User: The target is sporulation protein YabP from Bacillota: MPMQDDKNTVKKVHNIILEDRRSLTVSGVSDVDSFDEQTVMLYTELGELTIRGTDLHMNKLNVETGDVSIEGNISSLSYQDEVPRGSGGFMGRLFR

The starting nanobody, numbered sequentially, is: EVQLAESGGGLVEPGGSLRLSCAASGRIKSIYVMGWGRQAPGKQRELVATIGRRGRTNYVDSVKGRFTISRDNAKNTVYLQMNSLKPEDTAVYYCNALTETYDGDAEESWGQGTQVTVSS

Structure prediction before any mutation:
């Protein structure tokens, strides 16, 4: 029995399961930034995940669990990291 | 259940402008992505522009620099400002939304469409 805190405040684990390049399950998703039949952009705590392909469609989206299910022909998955906090302001200075 | 109501279509000369609006209503827990698709006669529907809750926008290459999507989250409304219109932009424009139901399922909804005609 949890002694004090039975609320689920723990960060969801981020996993990707890709089967046959057609069925994609992603966990730890906090938002969907963009969606169309060729590109899906998901916000995760580990970065923005871009999924590219054809005939992409989302079958399931559950914000409470952070699970997303995508079907289609998947050609690539890539992450986009945020600029590190310590260097973000310096880029602005360099160009001025 | 989500209803999407488009407005702002019409007839315009090449080089002209139109602004489309779409309001979402109904029983909606969250709206993640709003957007616009279009279907020209004899062609497959294509998604034109999308905007996420945090303002992330995406455009099909053929409209970049000419179309601007925006959204008002308080009004559950998405807009498409269409400038420098060309005859190839002629299509029925459909509002699109990716929503979360109160059951946690994803639903993709499309409006009835509004005709945009660019005369040439």
């Amino acid at each position: 029995m949890p002694m004090q805190d039975d609320k689920n405040t723990v960060k969801k684990v981020h996993n990707i399961i890709l089967e046959d390049r057609r069925s994609l399950t992603v966990s730890g998703v906090s938002d969907v930034d963009s969606f169309d039949e060729q590109t899906v952009m998901l916000y995760t705590e580990l970065g923005e995940l871009t999924i590219r392909g054809t005939d992409l469609h989302m079958n399931k989206l559950n914000v409470e669990t952070g699970d997303v299910s995508i079907e289609g022909n998947i050609s690539s998955l890539s992450y986009q990291d945020e600029v590190p906090r310590g260097s973000g302001g310096f880029m602005g200075r360099l160009f001025r | 259940e989500v209803q999407l109501a488009e407005s702002g279509g019409g007839l315009v000369e090449p080089g002209g402008s139109l602004r489309l609006s779409c309001a979402a209503s109904g029983r909606i827990k969250s709206i993640y992505v709003m957007g616009w698709g279009r279907q020209a006669p004899g062609k497959q529907r294509e998604l034109v522009a999308t905007i996420g809750r945090r303002g992330r926008t995406n455009y099909v290459d053929s409209v970049k620099g000419r179309f601007t999507i925006s959204r008002d989250n308080a009004k559950n409304t998405v807009y498409l400002q269409m400038n420098s219109l060309k005859p190839e932009d002629t299509a029925v424009y459909y509002c699109n939304a990716l929503t979360e139901t109160y059951d946690g399922d994803a639903e993709e909804s499309w409006g009835q469409g509004t005709q945009v005609t660019v005369s040439s």

All structures here are computed rather than measured, as is every verdict on whether a change helps binding, hurts it or leaves it alone.

The first mutant has D105L, in the binder's CDR3. How does it fare?

Model: It scores below the starting design, which remains the reference. Leucine replaces a negative charge with a hydrophobic side chain, but neither version settles into a reliable pose, so there are no contacts to explain the difference.

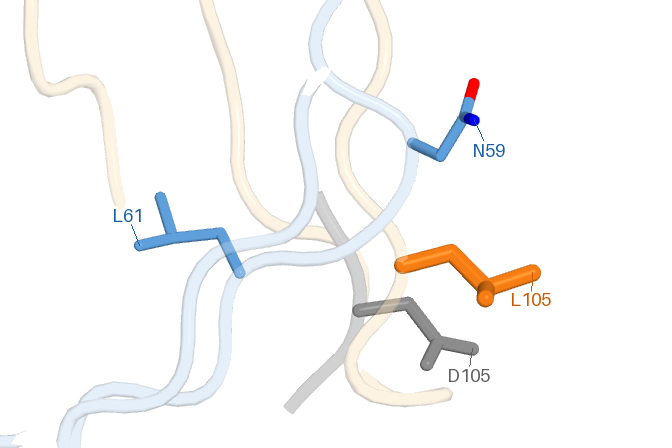
Binder change D105L near target N59 and L61, with the old side chain gray, the new one orange and target residues blue, as in all the close-ups. Dashes in these pictures mark polar contacts in a single prediction; some don't hold up in repeat predictions, and the text doesn't count them.

User: What about R56E, in CDR2?

Model: That is a predicted loss, so R56 stays. The change reverses a charge, but with the binder's placement uncertain before and after, no particular target residue can be blamed.

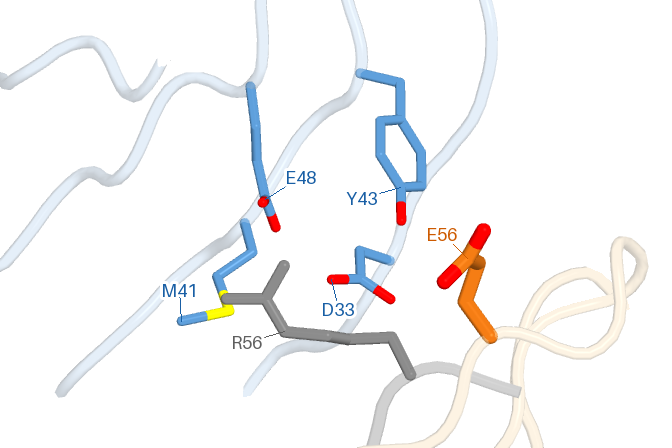
Binder change R56E with target D33, M41, Y43 and E48.

User: And V33F in CDR1 together with G104Q in CDR3?

Model: The pair is predicted to diminish binding and is dropped. Phenylalanine adds bulk and glutamine restricts a flexible glycine position, but there is still no dependable pose, and their effects cannot be separated.

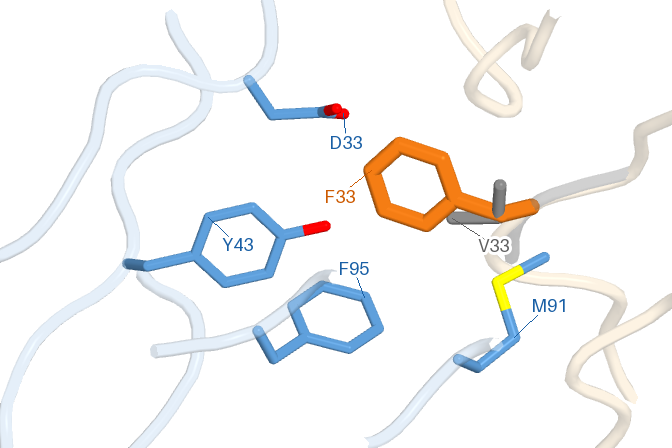
Binder change V33F near target D33, Y43, M91 and F95, with the old binder laid onto the new pose.

User: Suppose R56G is combined with D105W.

Model: This mutant is less likely to bind, by the model, and the start remains the reference. CDR2 loses a long, charged side chain while CDR3 acquires a large aromatic one. The docking stays too uncertain to say which matters.

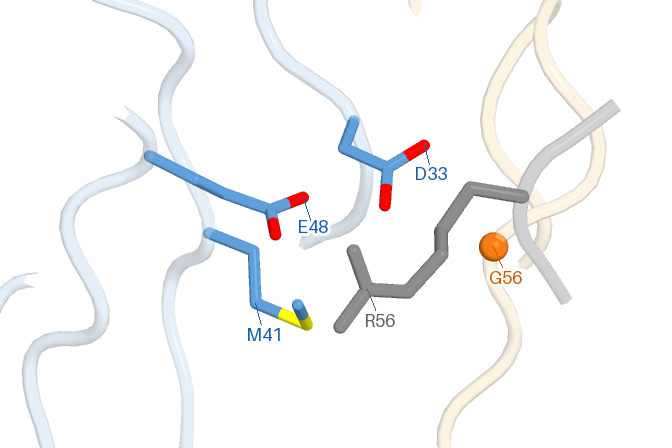
Binder change R56G with target D33, M41 and E48.

User: What does L98D do, near the beginning of CDR3?

Model: It scores below the reference, so L98 is retained. Aspartate is costly to bury where leucine would be comfortable, but that is only general chemistry, since neither design has a trustworthy pose.

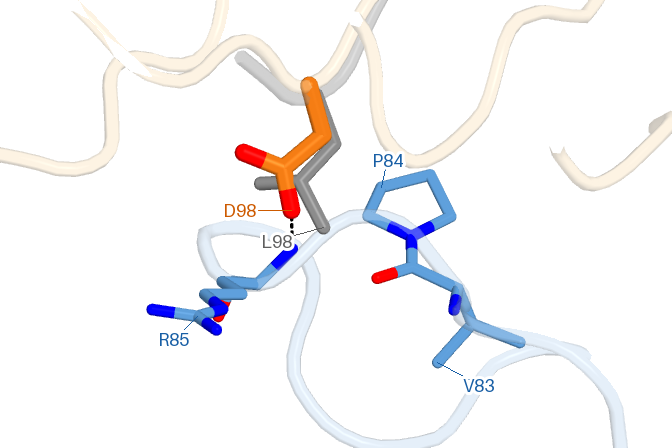
Binder change L98D near target V83, P84 and R85, with the old binder laid onto the new pose.

User: How about N58R in CDR2, along with D105L?

Model: Together they give a predicted gain and become the reference. A well-defined pose now appears, in which binder R58 forms a salt bridge with target D36, while binder L105 only grazes target N59, K60 and L61. Since D105L alone was a predicted loss, the arginine probably drives the gain, perhaps by anchoring CDR2 to an acidic strand residue.

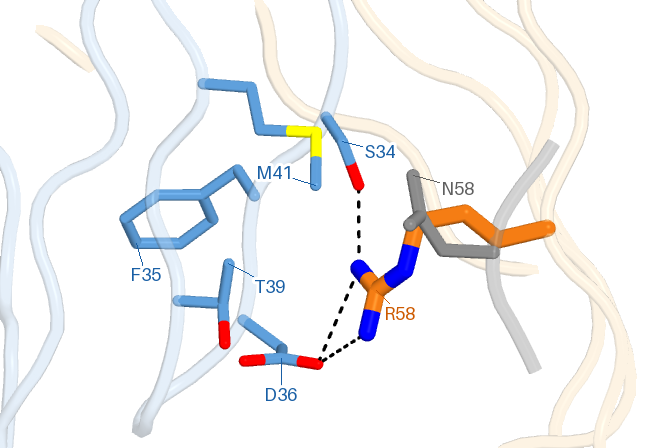
Binder change N58R with target S34, F35, D36, T39 and M41.

User: From that reference, what happens with R56F?

Model: It is predicted to boost binding and is carried forward. Binder R56 lay against target D33 and M41 and formed a salt bridge with E48. F56 gives up the bridge, keeps the packing and also reaches target S34 and R85, while binder Y32 loses contact with target V32. Covering the methionine with a flat, nonpolar ring seems to be worth more here than the charge pair.

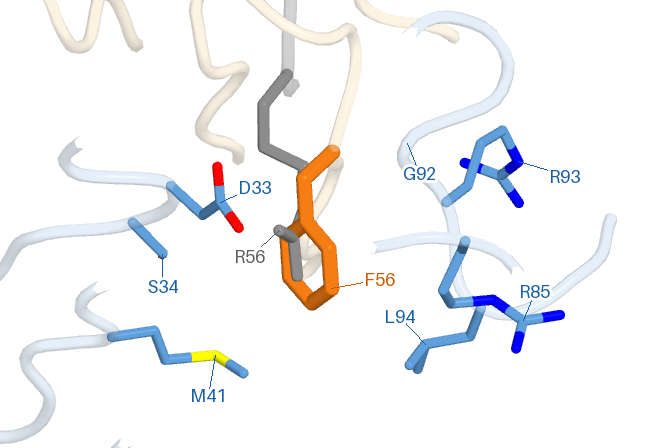
Binder change R56F with target D33, S34, M41, R85, G92, R93 and L94.

User: What if R58N puts the original asparagine back?

Model: The result is a large predicted loss, so R58 stays. The arginine hydrogen-bonds to target S34, rests against S34 and T39, and pairs its charge with D36. The shorter, neutral asparagine manages only a hydrogen bond to D36.

Distant contacts go too: binder K29's salt bridge with target E64, binder E100's packing on target L61, and binder A106's backbone hydrogen bond with target N59. This single change suggests that R58 steadies the whole interface.

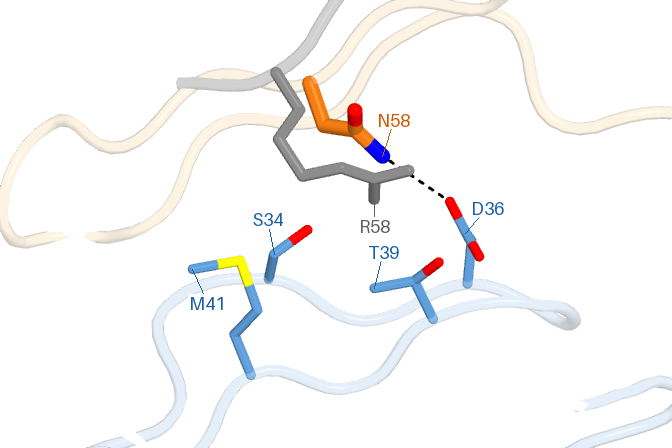
Binder change R58N with target S34, D36, T39 and M41.

User: How does Y32L, in CDR1, compare?

Model: It scores above the reference and takes its place. Binder Y32 sat against target L61 and V63, whereas L32 sits against target V32 and L61. These partners are all aliphatic, and a compact leucine plausibly fits among them better than a broad ring with a polar tip.

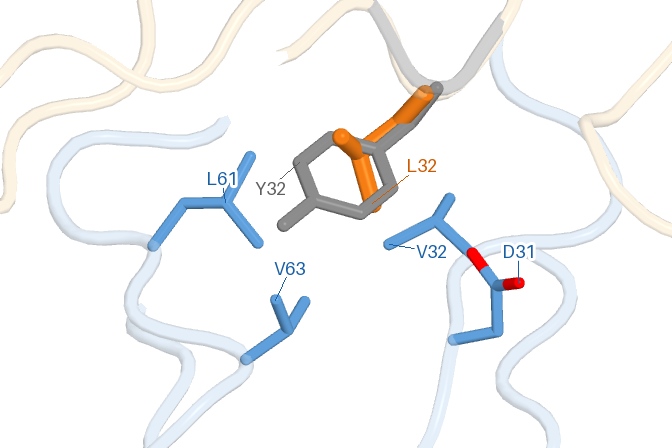
Binder change Y32L with target D31, V32, L61 and V63.

User: Now take L32N, I51F and E108A together, spread across the three CDRs.

Model: They are predicted to diminish binding, and none is kept. Binder N32 loses leucine's packing on target V32 and L61 and merely brushes D31. Binder I51 had a faint contact with target D33, while F51 has no stable partner. Binder position 108 stays against target F35 as either residue.

The pose also shifts. Framework R45 gains a salt bridge with target E37 and a backbone hydrogen bond to Q38, and framework L47 meets target S34. Meanwhile binder V33 leaves target V32 and S34, and binder K29 loses target E64. A polar residue at the hydrophobic patch is a plausible cause, but it is not isolated.

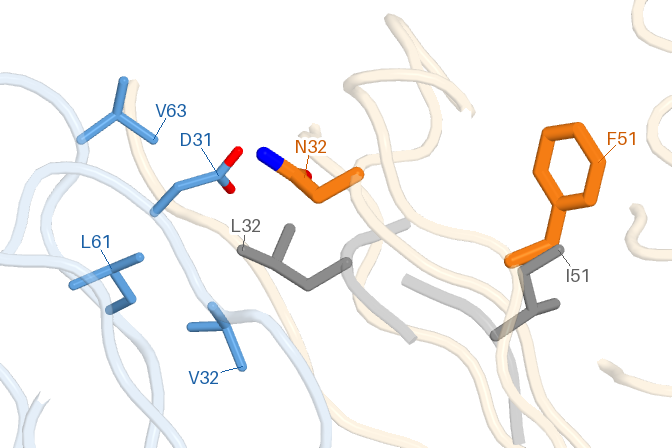
Binder changes L32N and I51F with target D31, V32, L61 and V63.

User: What comes of E100Q, in CDR3?

Model: This mutant is more likely to bind, by the model, and becomes the reference. Binder E100 packed against target L61 and hydrogen-bonded to the backbone of V63. Q100 does both, and adds packing on target N62 and a hydrogen bond to E64.

The amide has much the same shape and can donate hydrogen bonds, and it probably avoids repulsion from that target glutamate. The predicted gain comes even though binder K29 loses its salt bridge to target E64 and binder L32 slips off target V32.

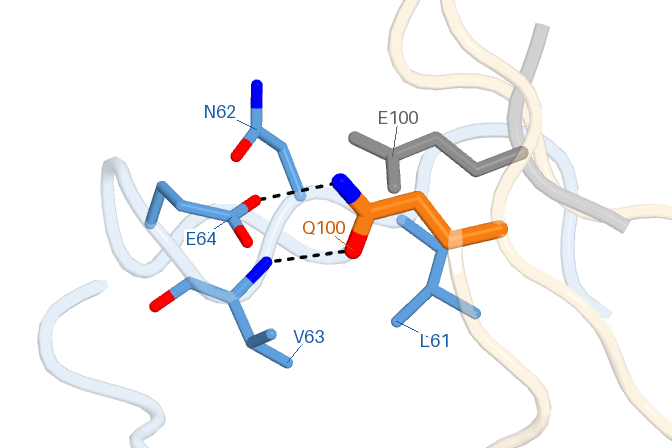
Binder change E100Q with target L61, N62, V63 and E64.

User: And A106G, further along CDR3?

Model: Predicted binding is about unchanged, so the reference keeps A106. The alanine nestles against target M58, N59 and L61, and its backbone hydrogen-bonds to that of N59. Glycine loses the packing but preserves the bond, and binder L32 regains target V32. The methyl group therefore looks dispensable in this setting.

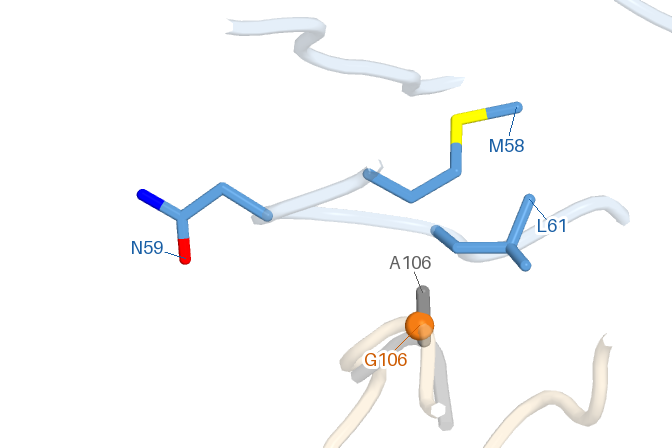
Binder change A106G with target M58, N59 and L61.

User: What about L32M with A106W?

Model: That pair scores far below the reference and is discarded. Binder L32 was against target L61 and V63, and binder A106 lay close along the strand at target N59. The mutant has no reliable pose at all. Tryptophan may be too large for a spot where the backbones meet, though the longer, more flexible methionine could also contribute.

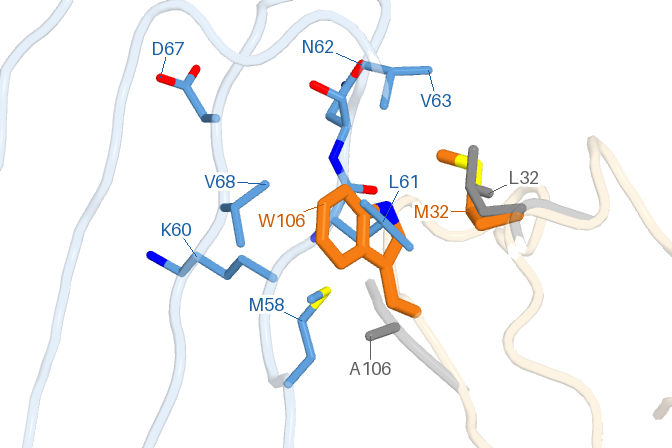
Binder changes A106W and L32M near target M58, K60, L61, N62, V63, D67 and V68, with the mutant laid onto the earlier design's pose.

User: Does G55D, in CDR2, make a difference?

Model: It scores about level with the reference, and G55 stays. Neither glycine nor aspartate makes lasting contact with the target, although neighboring binder R54 picks up packing on target D33. The position seems to lie far enough outside the interface to tolerate a charge.

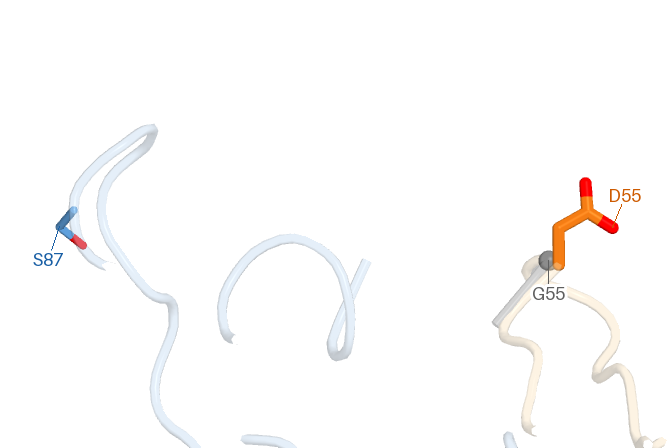
Binder change G55D with target S87.

User: How do D103E, G104A and E108L do together in CDR3?

Model: They yield a predicted gain, and all three enter the reference. Binder position 103 has no consistent target contact before or after. A104 keeps glycine's backbone hydrogen bond with target L61 and adds packing on N62. Binder E108 rested against target F35, which L108 only skims, and binder L32 recovers target V32.

The added methyl may improve the fit, and removing a negative charge may help beside an acidic target surface, but no one change can be given the credit.

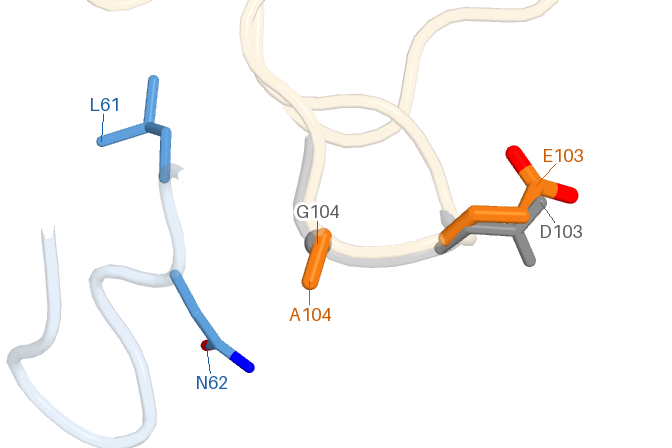
Binder changes G104A and D103E with target L61 and N62.

User: What happens with R54S in CDR2, plus L105W and A106G in CDR3?

Model: The model predicts a large loss, so the reference stands. Binder R54 packed against target D31 and Y43 and formed salt bridges with D33 and E48. Binder L105 lightly touched target N59, K60 and L61, and binder A106 held its place along that strand. The mutant no longer docks in a dependable way.

A106G alone was roughly neutral in an earlier reference, so suspicion falls on the lost arginine or the bulky tryptophan, without distinguishing them.

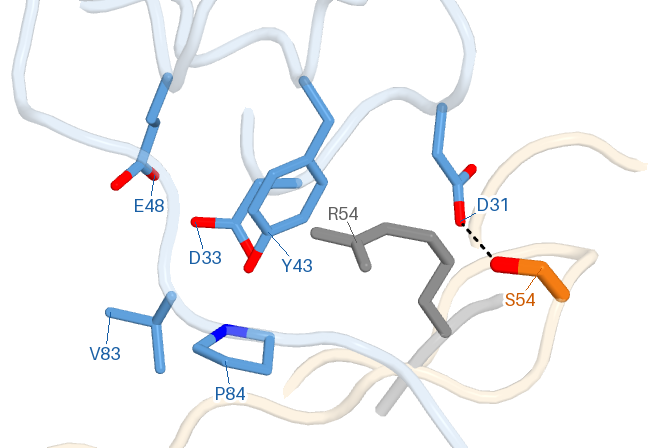
Binder change R54S with target D31, D33, Y43, E48, V83 and P84.

User: And R54S paired with F56S?

Model: This is predicted to diminish binding greatly, and neither change is kept. Serine is too short and uncharged to reproduce binder R54's salt bridges with target D33 and E48, and it offers little to replace binder F56's packing on target D33 and M41. No convincing pose remains. Both mutants containing R54S fare very poorly, which points to that arginine, although it is never changed alone.

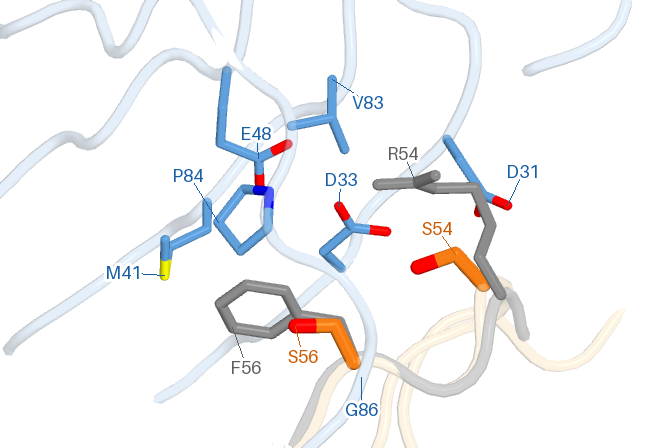
Binder changes R54S and F56S near target D31, D33, M41, E48, V83, P84 and G86, with the mutant laid onto the earlier design's pose.

User: Which design is best overall, and what does this target want from a binder?

Model: The best carries Y32L, R56F, N58R, E100Q, D103E, G104A, D105L and E108L. It scores far above the start and has a confidently predicted interface.

Its sequence is: EVQLAESGGGLVEPGGSLRLSCAASGRIKSILVMGWGRQAPGKQRELVATIGRRGFTRYVDSVKGRFTISRDNAKNTVYLQMNSLKPEDTAVYYCNALTQTYEALAELSWGQGTQVTVSS

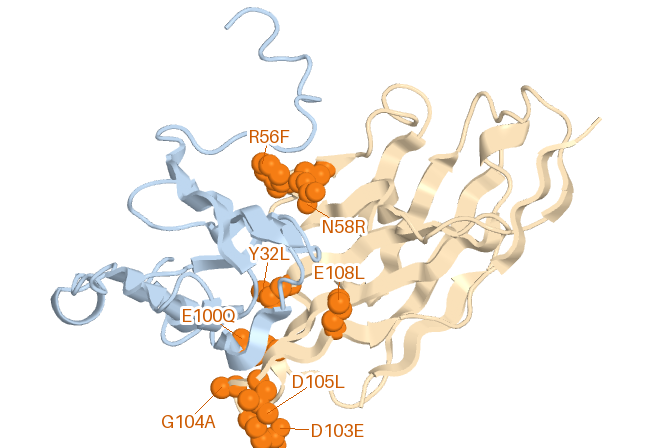
The whole final complex, with the target pale blue, the binder pale orange and the side chains that differ from the start as orange spheres.

The predictions favor long, positive side chains in CDR2 facing the target's acidic strand residues. The best-supported is binder R58, which pairs with target D36 and hydrogen-bonds to S34, as binder T50 also does. Binder R54 engages target D33 and E48, and binder R53 engages D31. Among these charges, an aromatic ring at binder position 56 suits target M41.

The target's hydrophobic patch appears to want moderately sized aliphatic residues: binder L32 against target V32, L61 and V63, binder V33 against target V32, and binder L98 against target V32, F35 and M58. Beside target E64, the model prefers a neutral amide at binder position 100 to an acid. Small residues at binder positions 104 and 106 accompany the backbone hydrogen bonds with target L61 and N59, and alanine serves at both.

The predictions argue against shortening R58 or putting an acid at binder position 56 or 98. With less certainty, because the changes come in combinations, they also disfavor serine at 54 and 56, a polar residue at 32, and tryptophan at 105 or 106.